User: The target is a DUF5615 domain-containing protein from Cytophagia, possibly just one domain of it: MKLLLDENVDVRFKFRFENTIHEVFTVRDMEWNGIKNGKLLQLAAEKGFNAFLCVDKNLPYQQNLTTLALPVIVLNVHRNVLPSLKQLLPDLLVLLNQTLKNQVYIVG
The starting nanobody, numbered sequentially along its chain, is: QVQLVESGGGSVQPGESLRLSCQASGRLSDFATMAWYRQAPGKQRELVARISSDGSTEYGDSAWGRFTISRDNTRNTVYLQMTSLNVEDTAVYYCNGLENIDRINNILRVYWGRGTQVTVSS

The predicted pose of the binder on its target:
Amino acid sequence: MKLLLDENVDVRFKFRFENTIHEVFTVRDMEWNGIKNGKLLQLAAEKGFNAFLCVDKNLPYQQNLTTLALPVIVLNVHRNVLPSLKQLLPDLLVLLNQTLKNQVYIVG
Amino acid sequence: QVQLVESGGGSVQPGESLRLSCQASGRLSDFATMAWYRQAPGKQRELVARISSDGSTEYGDSAWGRFTISRDNTRNTVYLQMTSLNVEDTAVYYCNGLENIDRINNILRVYWGRGTQVTVSS
Repeated sequence: MKLLLDENVDVRFKFRFENTIHEVFTVRDMEWNGIKNGKLLQLAAEKGFNAFLCVDKNLPYQQNLTTLALPVIVLNVHRNVLPSLKQLLPDLLVLLNQTLKNQVYIVG
Repeated sequence: QVQLVESGGGSVQPGESLRLSCQASGRLSDFATMAWYRQAPGKQRELVARISSDGSTEYGDSAWGRFTISRDNTRNTVYLQMTSLNVEDTAVYYCNGLENIDRINNILRVYWGRGTQVTVSS
């Protein structure tokens, strides 16, 4: 899959996908800093992204969920730090190994 | 928060049968899907069987024709009946569920059990 990491996700998390079939980009890699979430998701879908990964539990409620442009995955961690994100990686990888609907999925 | 607990794993000989159970601590009717996945040593976790809330089922290639997923909402339990087991079925089997936590906003929460070991050896 082609995955977009939200700006608030620890950038080091993308390197945990190096031995996978997934291509991972951050919002900063795409030079999309400052684009609002609704427009960001639309743009990501247009550029062929398959999912958007974030840590902000409130971000999905800032979207029109009936017209969500691509799957949104919330990495539900107590602390937004690499060790916490790494603990979710096995469960996240299994979720990514299936066709996702344009819905919100909470992992962790 | 819901917990999923697998049971029924063990060691069997080729050709034998085994039934796995996954008990949910919450209402099974709140889940959009329940599934069994498995992971053999050195391999990625793969789908074995999935059952949707409407009763429709999906099977992974390795399970087709030999395994049956079913559920009992009154016991909050999902089953995997495995028949004609062979050595390649040796793996940790995991229960998975996608719970509808907000039906208005269509938000799902992903749950995994800790797994149960199935070993097939002669």

Advisor: All the structures and binding changes here are computed predictions, not observations.

User: The first step puts glutamine in place of the binder's Thr33 in CDR1 and arginine in place of Ile104 in CDR3. Neither original residue steadily touches the target. Does binding improve or worsen?

Advisor: It is predicted to improve, and this design becomes the reference. Gln33 hydrogen-bonds to the target's Gln98, while Arg104 finds no steady partner. Glutamine's longer reach may explain the gain, but the mutations are not separated.

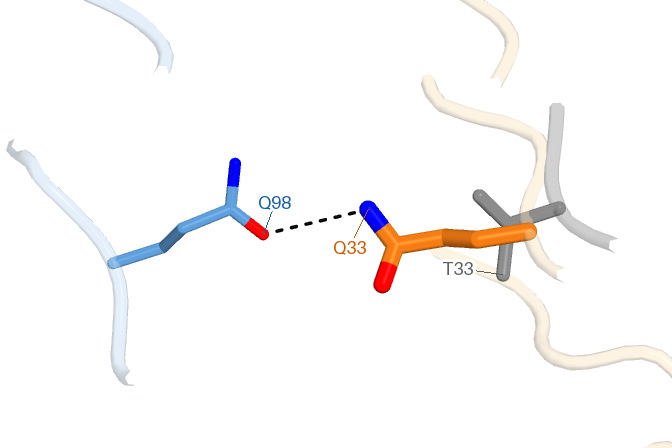
Glutamine in place of Thr33 near the target's Gln98, with the old side chain gray, the new one orange and target residues blue. In every panel, a dashed line is a polar contact in that particular model; a bond that most other predictions lack is treated as absent in the text.

User: Rate leucine in place of Ile107 with tyrosine in place of Val110, both in CDR3. Ile107 rests on the target's Leu65, Val104 and Ile106; Val110 touches its Leu95 and pairs backbones with its Ile106.

Advisor: They hurt predicted binding badly, so the reference stays. No reliable complex emerges. Reshaping one hydrophobic contact and putting a bulky ring at another may spoil the fit against the target's strand.

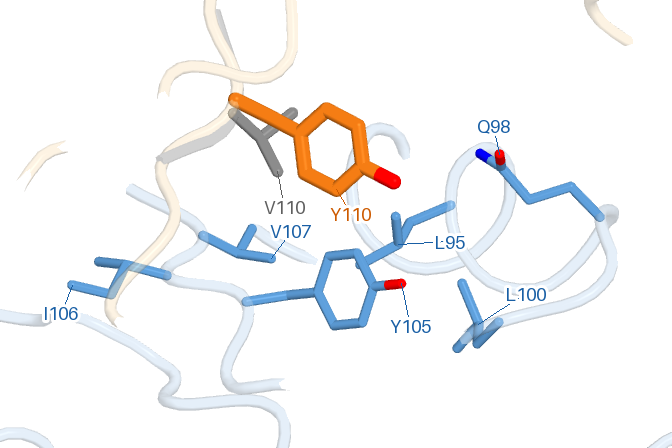
Tyrosine in place of Val110, overlaid on the earlier pose, with the target's Leu95, Tyr105 and Ile106.

User: I'm tempted to skip phenylalanine in place of both Leu98 and Leu108 in CDR3. Both meet the target's Tyr105, Leu98 only faintly, and Leu108 makes backbone hydrogen bonds to its Val104 and Ile106. Would I miss a better binder?

Advisor: No, predicted binding declines. The binder's placement becomes uncertain; perhaps one or both rings crowd the target's Tyr105.

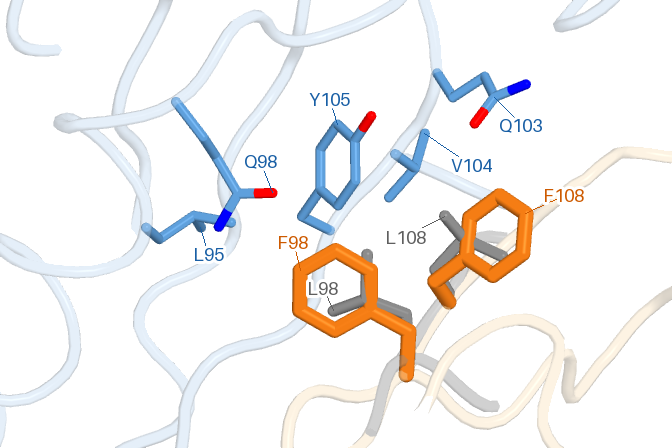
Phenylalanine in place of Leu98 and Leu108, with the target's Leu95, Val104 and Tyr105.

User: What about leucine in place of both Arg50, in CDR2, and Ile107? Arg50 grazes the target's Gln98, and Ile107 lies against its Leu65, Val104 and Ile106. Better or worse?

Advisor: Far worse in the prediction, with no trustworthy pose. Both pairs containing Leu107 fare very poorly, hinting that isoleucine's branching matters, though neither isolates it.

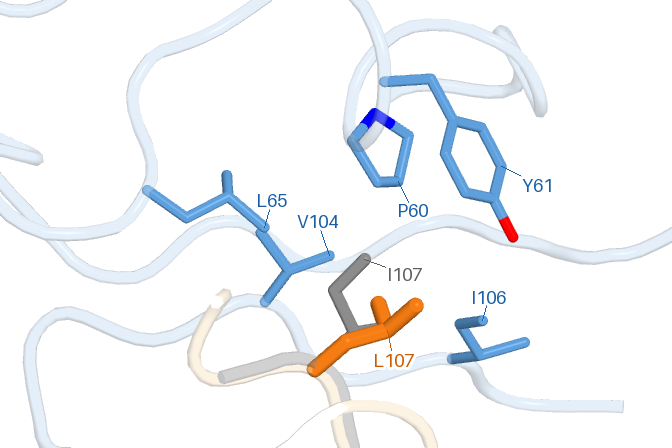
Leucine in place of Ile107, with the target's Tyr61, Leu65, Val104 and Ile106.

User: Rate tyrosine in place of Arg50 with tryptophan in place of CDR3's Asn105. Arg50 brushes the target's Gln98, and Asn105 touches its Leu65.

Advisor: They hurt predicted binding. Trp105 covers the target's Leu65 and Thr66, and the binder's framework Tyr37 gains a hydrogen bond to Gln98, but Tyr50 holds no steady contact. Losing arginine may outweigh those additions, or tryptophan may fit poorly.

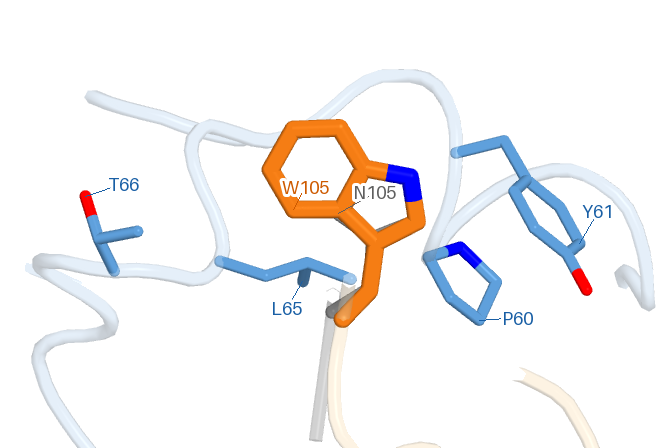
Tryptophan in place of Asn105, with the target's Tyr61, Leu65 and Thr66.

User: Would I lose a better binder by dropping leucine in place of Arg50 alone, given how lightly arginine touches the target's Gln98?

Advisor: No, binding is expected to weaken. Leu50 has no lasting contact, although the binder's Tyr37 again hydrogen-bonds to Gln98. A long, polar side chain probably suits that amide better. The loss is smaller than with Leu107 included, suggesting that Leu107 does harm too.

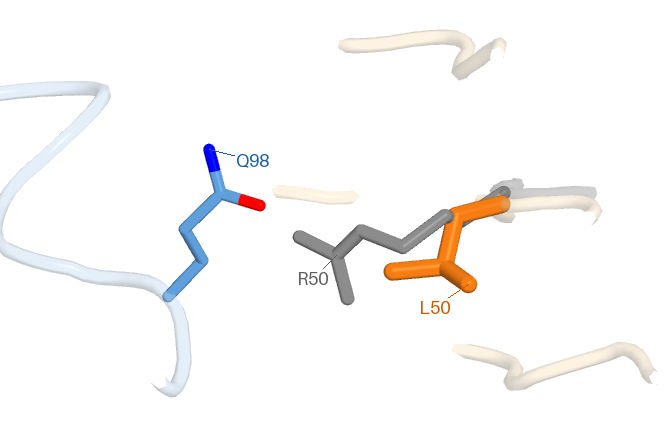
Leucine in place of Arg50, with the target's Gln98.

User: Does proline in place of both Asn106 and Val110 improve or worsen things? CDR3's Asn106 skims the target's Gln103 and Val104, while Val110 contacts its Leu95 and bonds to its Ile106 backbone.

Advisor: It sharply worsens predicted binding, and no dependable arrangement is found. Proline restricts the backbone and lacks an amide hydrogen, so it plausibly disrupts pairing with the target's strand.

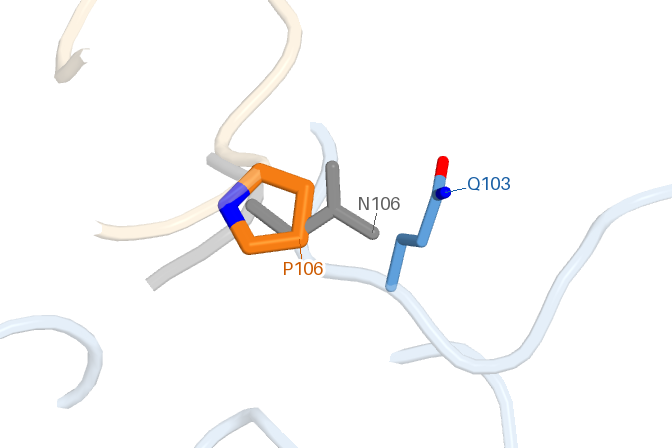
Proline in place of Asn106, with the target's Gln103.

User: Rate methionine in place of Val110, the residue touching the target's Leu95 and pairing with its Ile106.

Advisor: It helps predicted binding greatly and becomes the reference. Met110 keeps both contacts and also reaches the target's Asp91, while the binder's Leu98 now settles against Leu95. A long, flexible side chain seems to fill space along this helix that valine leaves open, without tyrosine's rigid bulk.

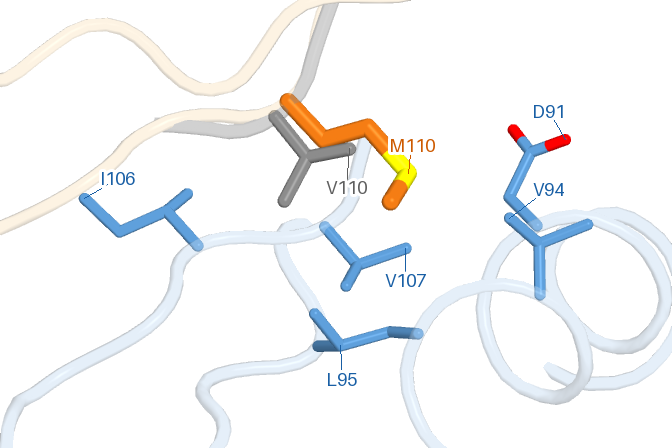
Methionine in place of Val110, with the target's Asp91, Val94, Leu95 and Ile106.

User: I might leave out leucine in place of Gly55, a CDR2 residue with no steady target contact. Would I miss an improvement?

Advisor: No, predicted binding is about the same, so the reference stays. Leu55 also sits clear of the target.

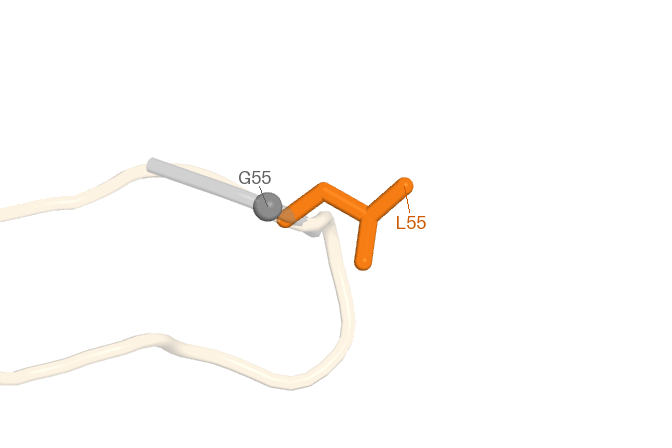
Leucine in place of Gly55, with no target residue close enough to draw.

User: Is leucine in place of Arg50, with threonine in place of Leu108, better or worse? Arg50 now lies against the target's Gln98; Leu108 leans on its Tyr105 and pairs backbones with its Val104 and Ile106.

Advisor: The prediction is much worse. Thr108 keeps the pairing, and both it and the binder's Asn106 add hydrogen bonds to the target's Val104 backbone. However, Thr108 loses Tyr105, Leu50 loses Gln98, and the binder's Leu98 leaves Leu95. Extra hydrogen bonds apparently cannot replace that packing, though Leu50 is unfavorable even without Thr108.

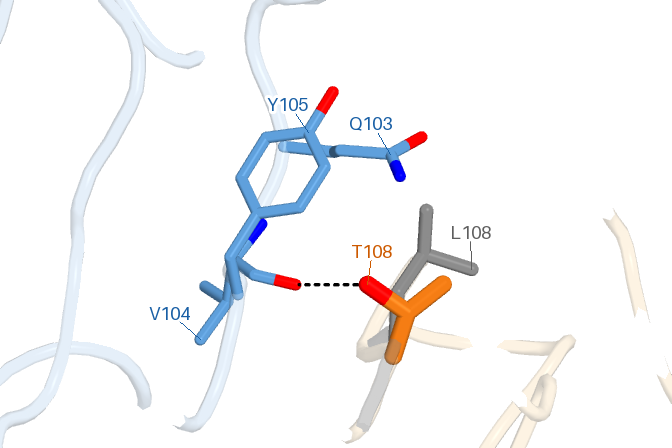
Threonine in place of Leu108, with the target's Gln103, Val104 and Tyr105.

User: Rate tryptophan in place of CDR1's Phe31 with valine in place of Met110. Phe31 has no regular contact; Met110 touches the target's Asp91 and Leu95 and pairs with its Ile106.

Advisor: They hurt, by the prediction. Trp31 gains no contact. Val110 keeps Leu95 and the backbone bond but loses Asp91, and the binder's Leu98 comes off Leu95. This undoes methionine's gains, making valine the likelier cause.

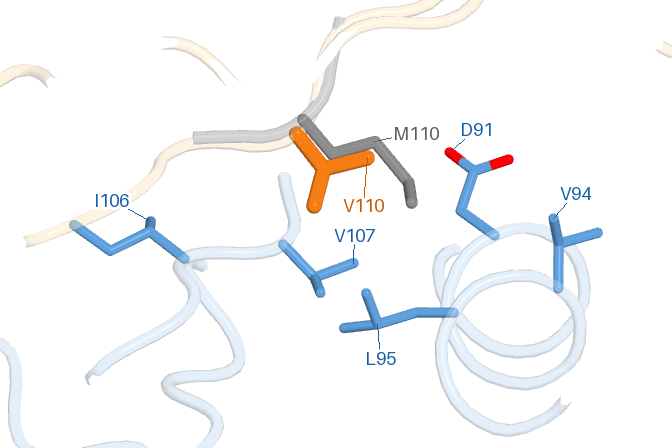
Valine in place of Met110, with the target's Asp91, Val94, Leu95 and Ile106.

User: Could I skip valine in place of Met34, a CDR1 residue with no stable target contact, without missing a better binder?

Advisor: Yes, it is expected to bind about equally well. Val34 stays off the interface too, and is not kept.

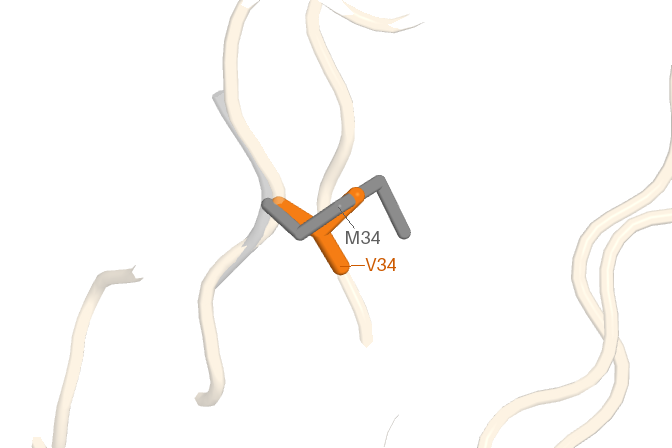
Valine in place of Met34, with no target residue nearby to show.

User: Take arginine in place of Glu99 and tyrosine in place of Asn105, both in CDR3. Glu99 has no steady partner, and Asn105 touches the target's Leu65. Does binding improve or worsen?

Advisor: It improves in the prediction, giving a new reference. The binder's Tyr105 lies against the target's Tyr61, while Ile107 gives up the target's Leu65. Arg99 makes no persistent contact. Ring-to-ring packing is a plausible reason, but the charge reversal could also contribute.

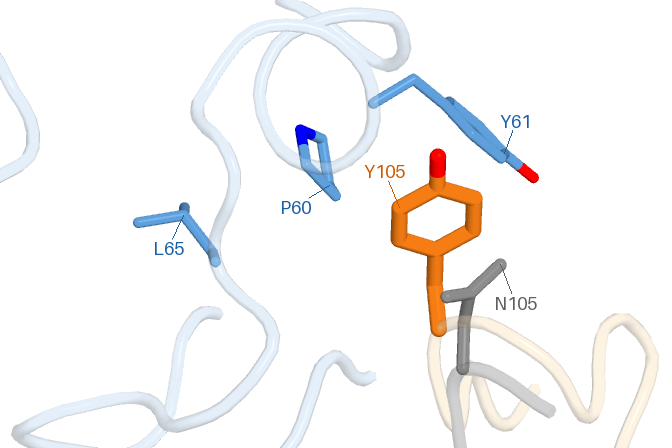
Tyrosine in place of Asn105, with the target's Pro60, Tyr61 and Leu65.

User: Rate tyrosine in place of Arg50 with isoleucine in place of Leu108. Arg50 contacts the target's Gln98; Leu108 rests on its Gln103 and Tyr105 and pairs with its Val104 and Ile106.

Advisor: They hurt computed binding. Both new residues keep those contacts, but the binder's Met110 loses the target's Asp91. Isoleucine's branching might shift the loop, or arginine's charge may be missed; the contacts cannot settle which.

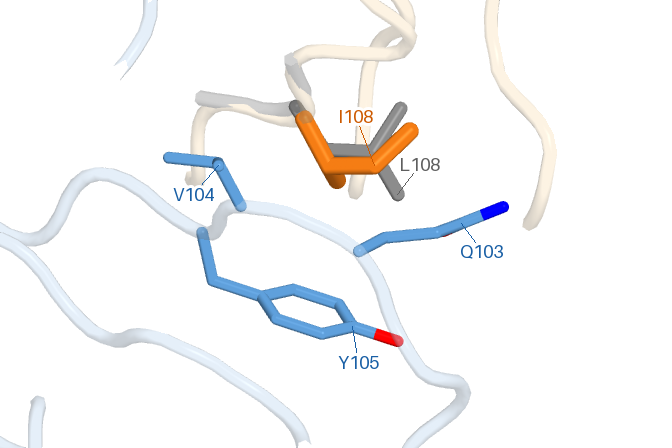
Isoleucine in place of Leu108, with the target's Gln103, Val104 and Tyr105.

User: I'm inclined to drop leucine in place of Gly55 with phenylalanine in place of the binder's Tyr105. Gly55 is off the interface, and Tyr105 meets the target's Tyr61. Would I lose a better binder?

Advisor: No, predicted binding holds level, and the reference stays. Leu55 remains out of contact and Phe105 still meets Tyr61, so the hydroxyl looks dispensable.

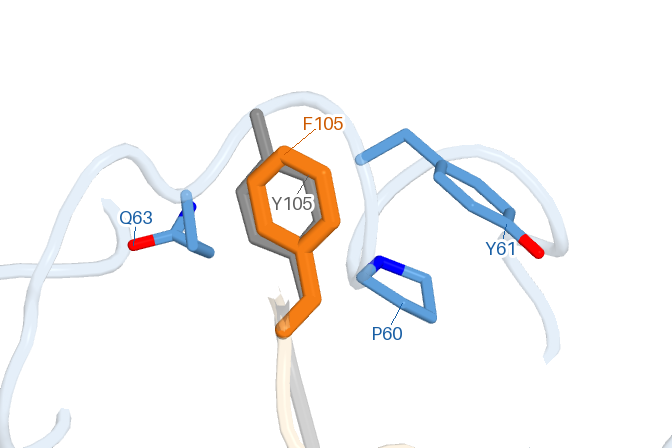
Phenylalanine in place of the binder's Tyr105, with the target's Pro60, Tyr61 and Gln63.

User: On this reference, does leucine in place of the non-contacting Gly55 improve or worsen binding by itself?

Advisor: Neither; it looks neutral in the prediction. Leu55 again finds no partner, so it is unlikely to be masking an effect of Phe105.

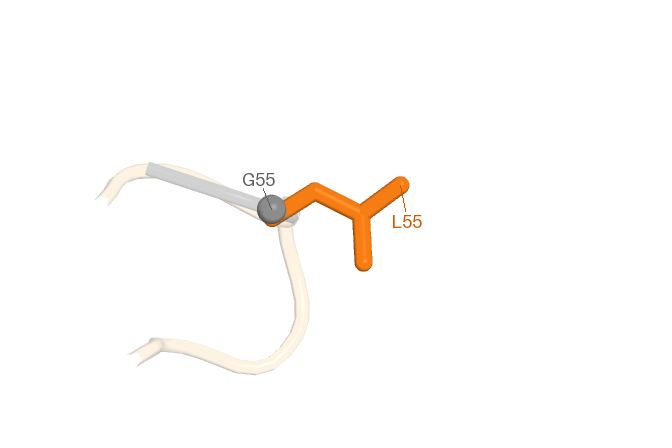
Leucine in place of Gly55, with no target residue within drawing range.

User: Rate valine in place of Met34 on this reference, where methionine still has no steady contact.

Advisor: Neutral for predicted binding, and not carried forward. Val34 does not engage the target either.

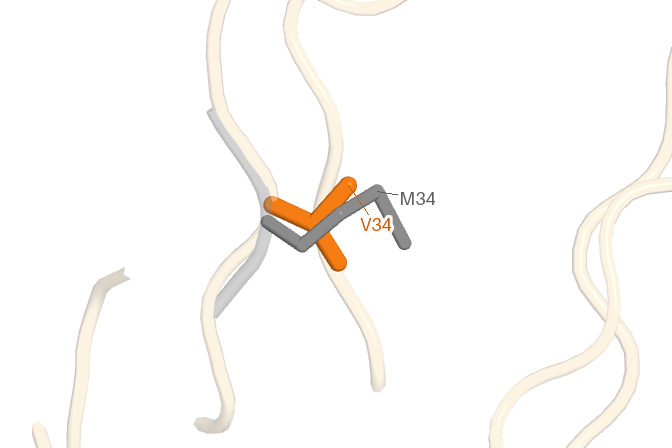
Valine in place of Met34, with no target residue near enough to appear.

User: Would omitting isoleucine in place of CDR3's Arg109 cost me a better binder? Arginine lies on the target's Ile106 and hydrogen-bonds to its Gly108 backbone.

Advisor: No, modelled binding is about the same, so the reference stands. The pose changes, however, and Ile109 touches the target's Gln103 and Tyr105 instead. New packing may offset the lost bond, so the residues need not be interchangeable in the original pose.

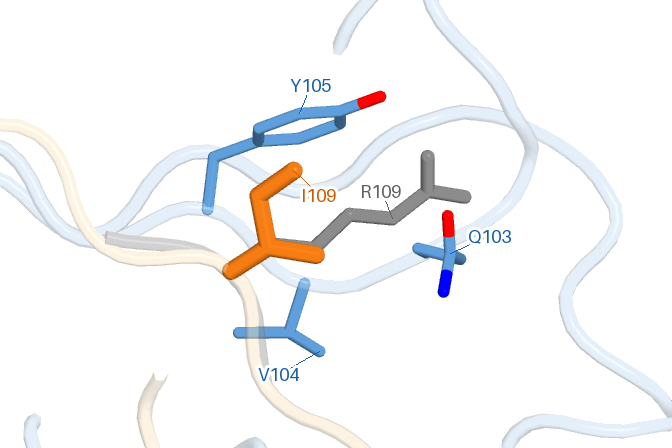
Isoleucine in place of Arg109, with the old binder overlaid on the new pose and the target's Gln103, Val104 and Tyr105.

User: Which design is best overall?

Advisor: The one carrying Gln33, Arg99, Arg104, Tyr105 and Met110. It is predicted to bind far better than the start, with a confidently modelled interface. Its sequence is: QVQLVESGGGSVQPGESLRLSCQASGRLSDFAQMAWYRQAPGKQRELVARISSDGSTEYGDSAWGRFTISRDNTRNTVYLQMTSLNVEDTAVYYCNGLRNIDRRYNILRMYWGRGTQVTVSS

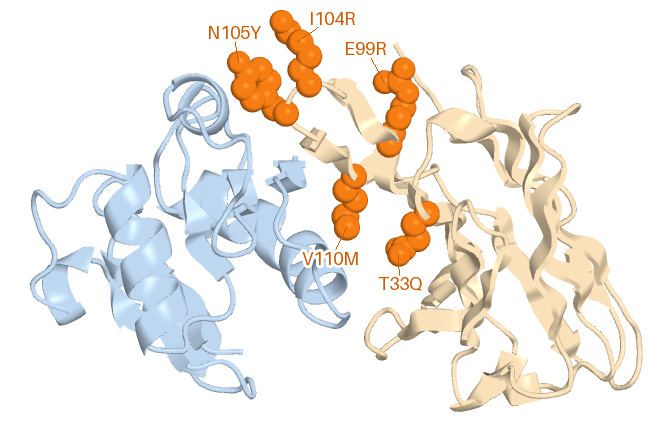
The final complex, with the target pale blue, the binder pale orange and side chains that differ from the start as orange spheres.

User: What does this target want from a binder?

Advisor: The predictions favor a CDR3 that pairs with the target's strand, through backbone bonds from binder positions 108 and 110 to its Val104 and Ile106. Hydrophobic side chains surround that pairing: Ile107 against the target's Pro60, Tyr61, Val104 and Ile106, and Leu108 against its Gln103 and Tyr105. The clearest single gain is flexible methionine at 110, reaching the target's Asp91 and Leu95, with the binder's Leu98, Tyr37 and Trp112 also covering that helix.

At the edges, they favor tyrosine or phenylalanine at binder position 105 beside the target's Tyr61, and long polar residues, Arg50 and probably Gln33, at its Gln98. Arg109 bonds to the target's Gly108 in this pose, while the mutations at binder positions 34 and 55 make little difference.

They argue against replacing Arg50, shortening Met110, or putting prolines in the pairing segment. Tyrosine at 110, phenylalanine at 98 and substitutes for Ile107 or Leu108 also look risky, although those appear only alongside other mutations.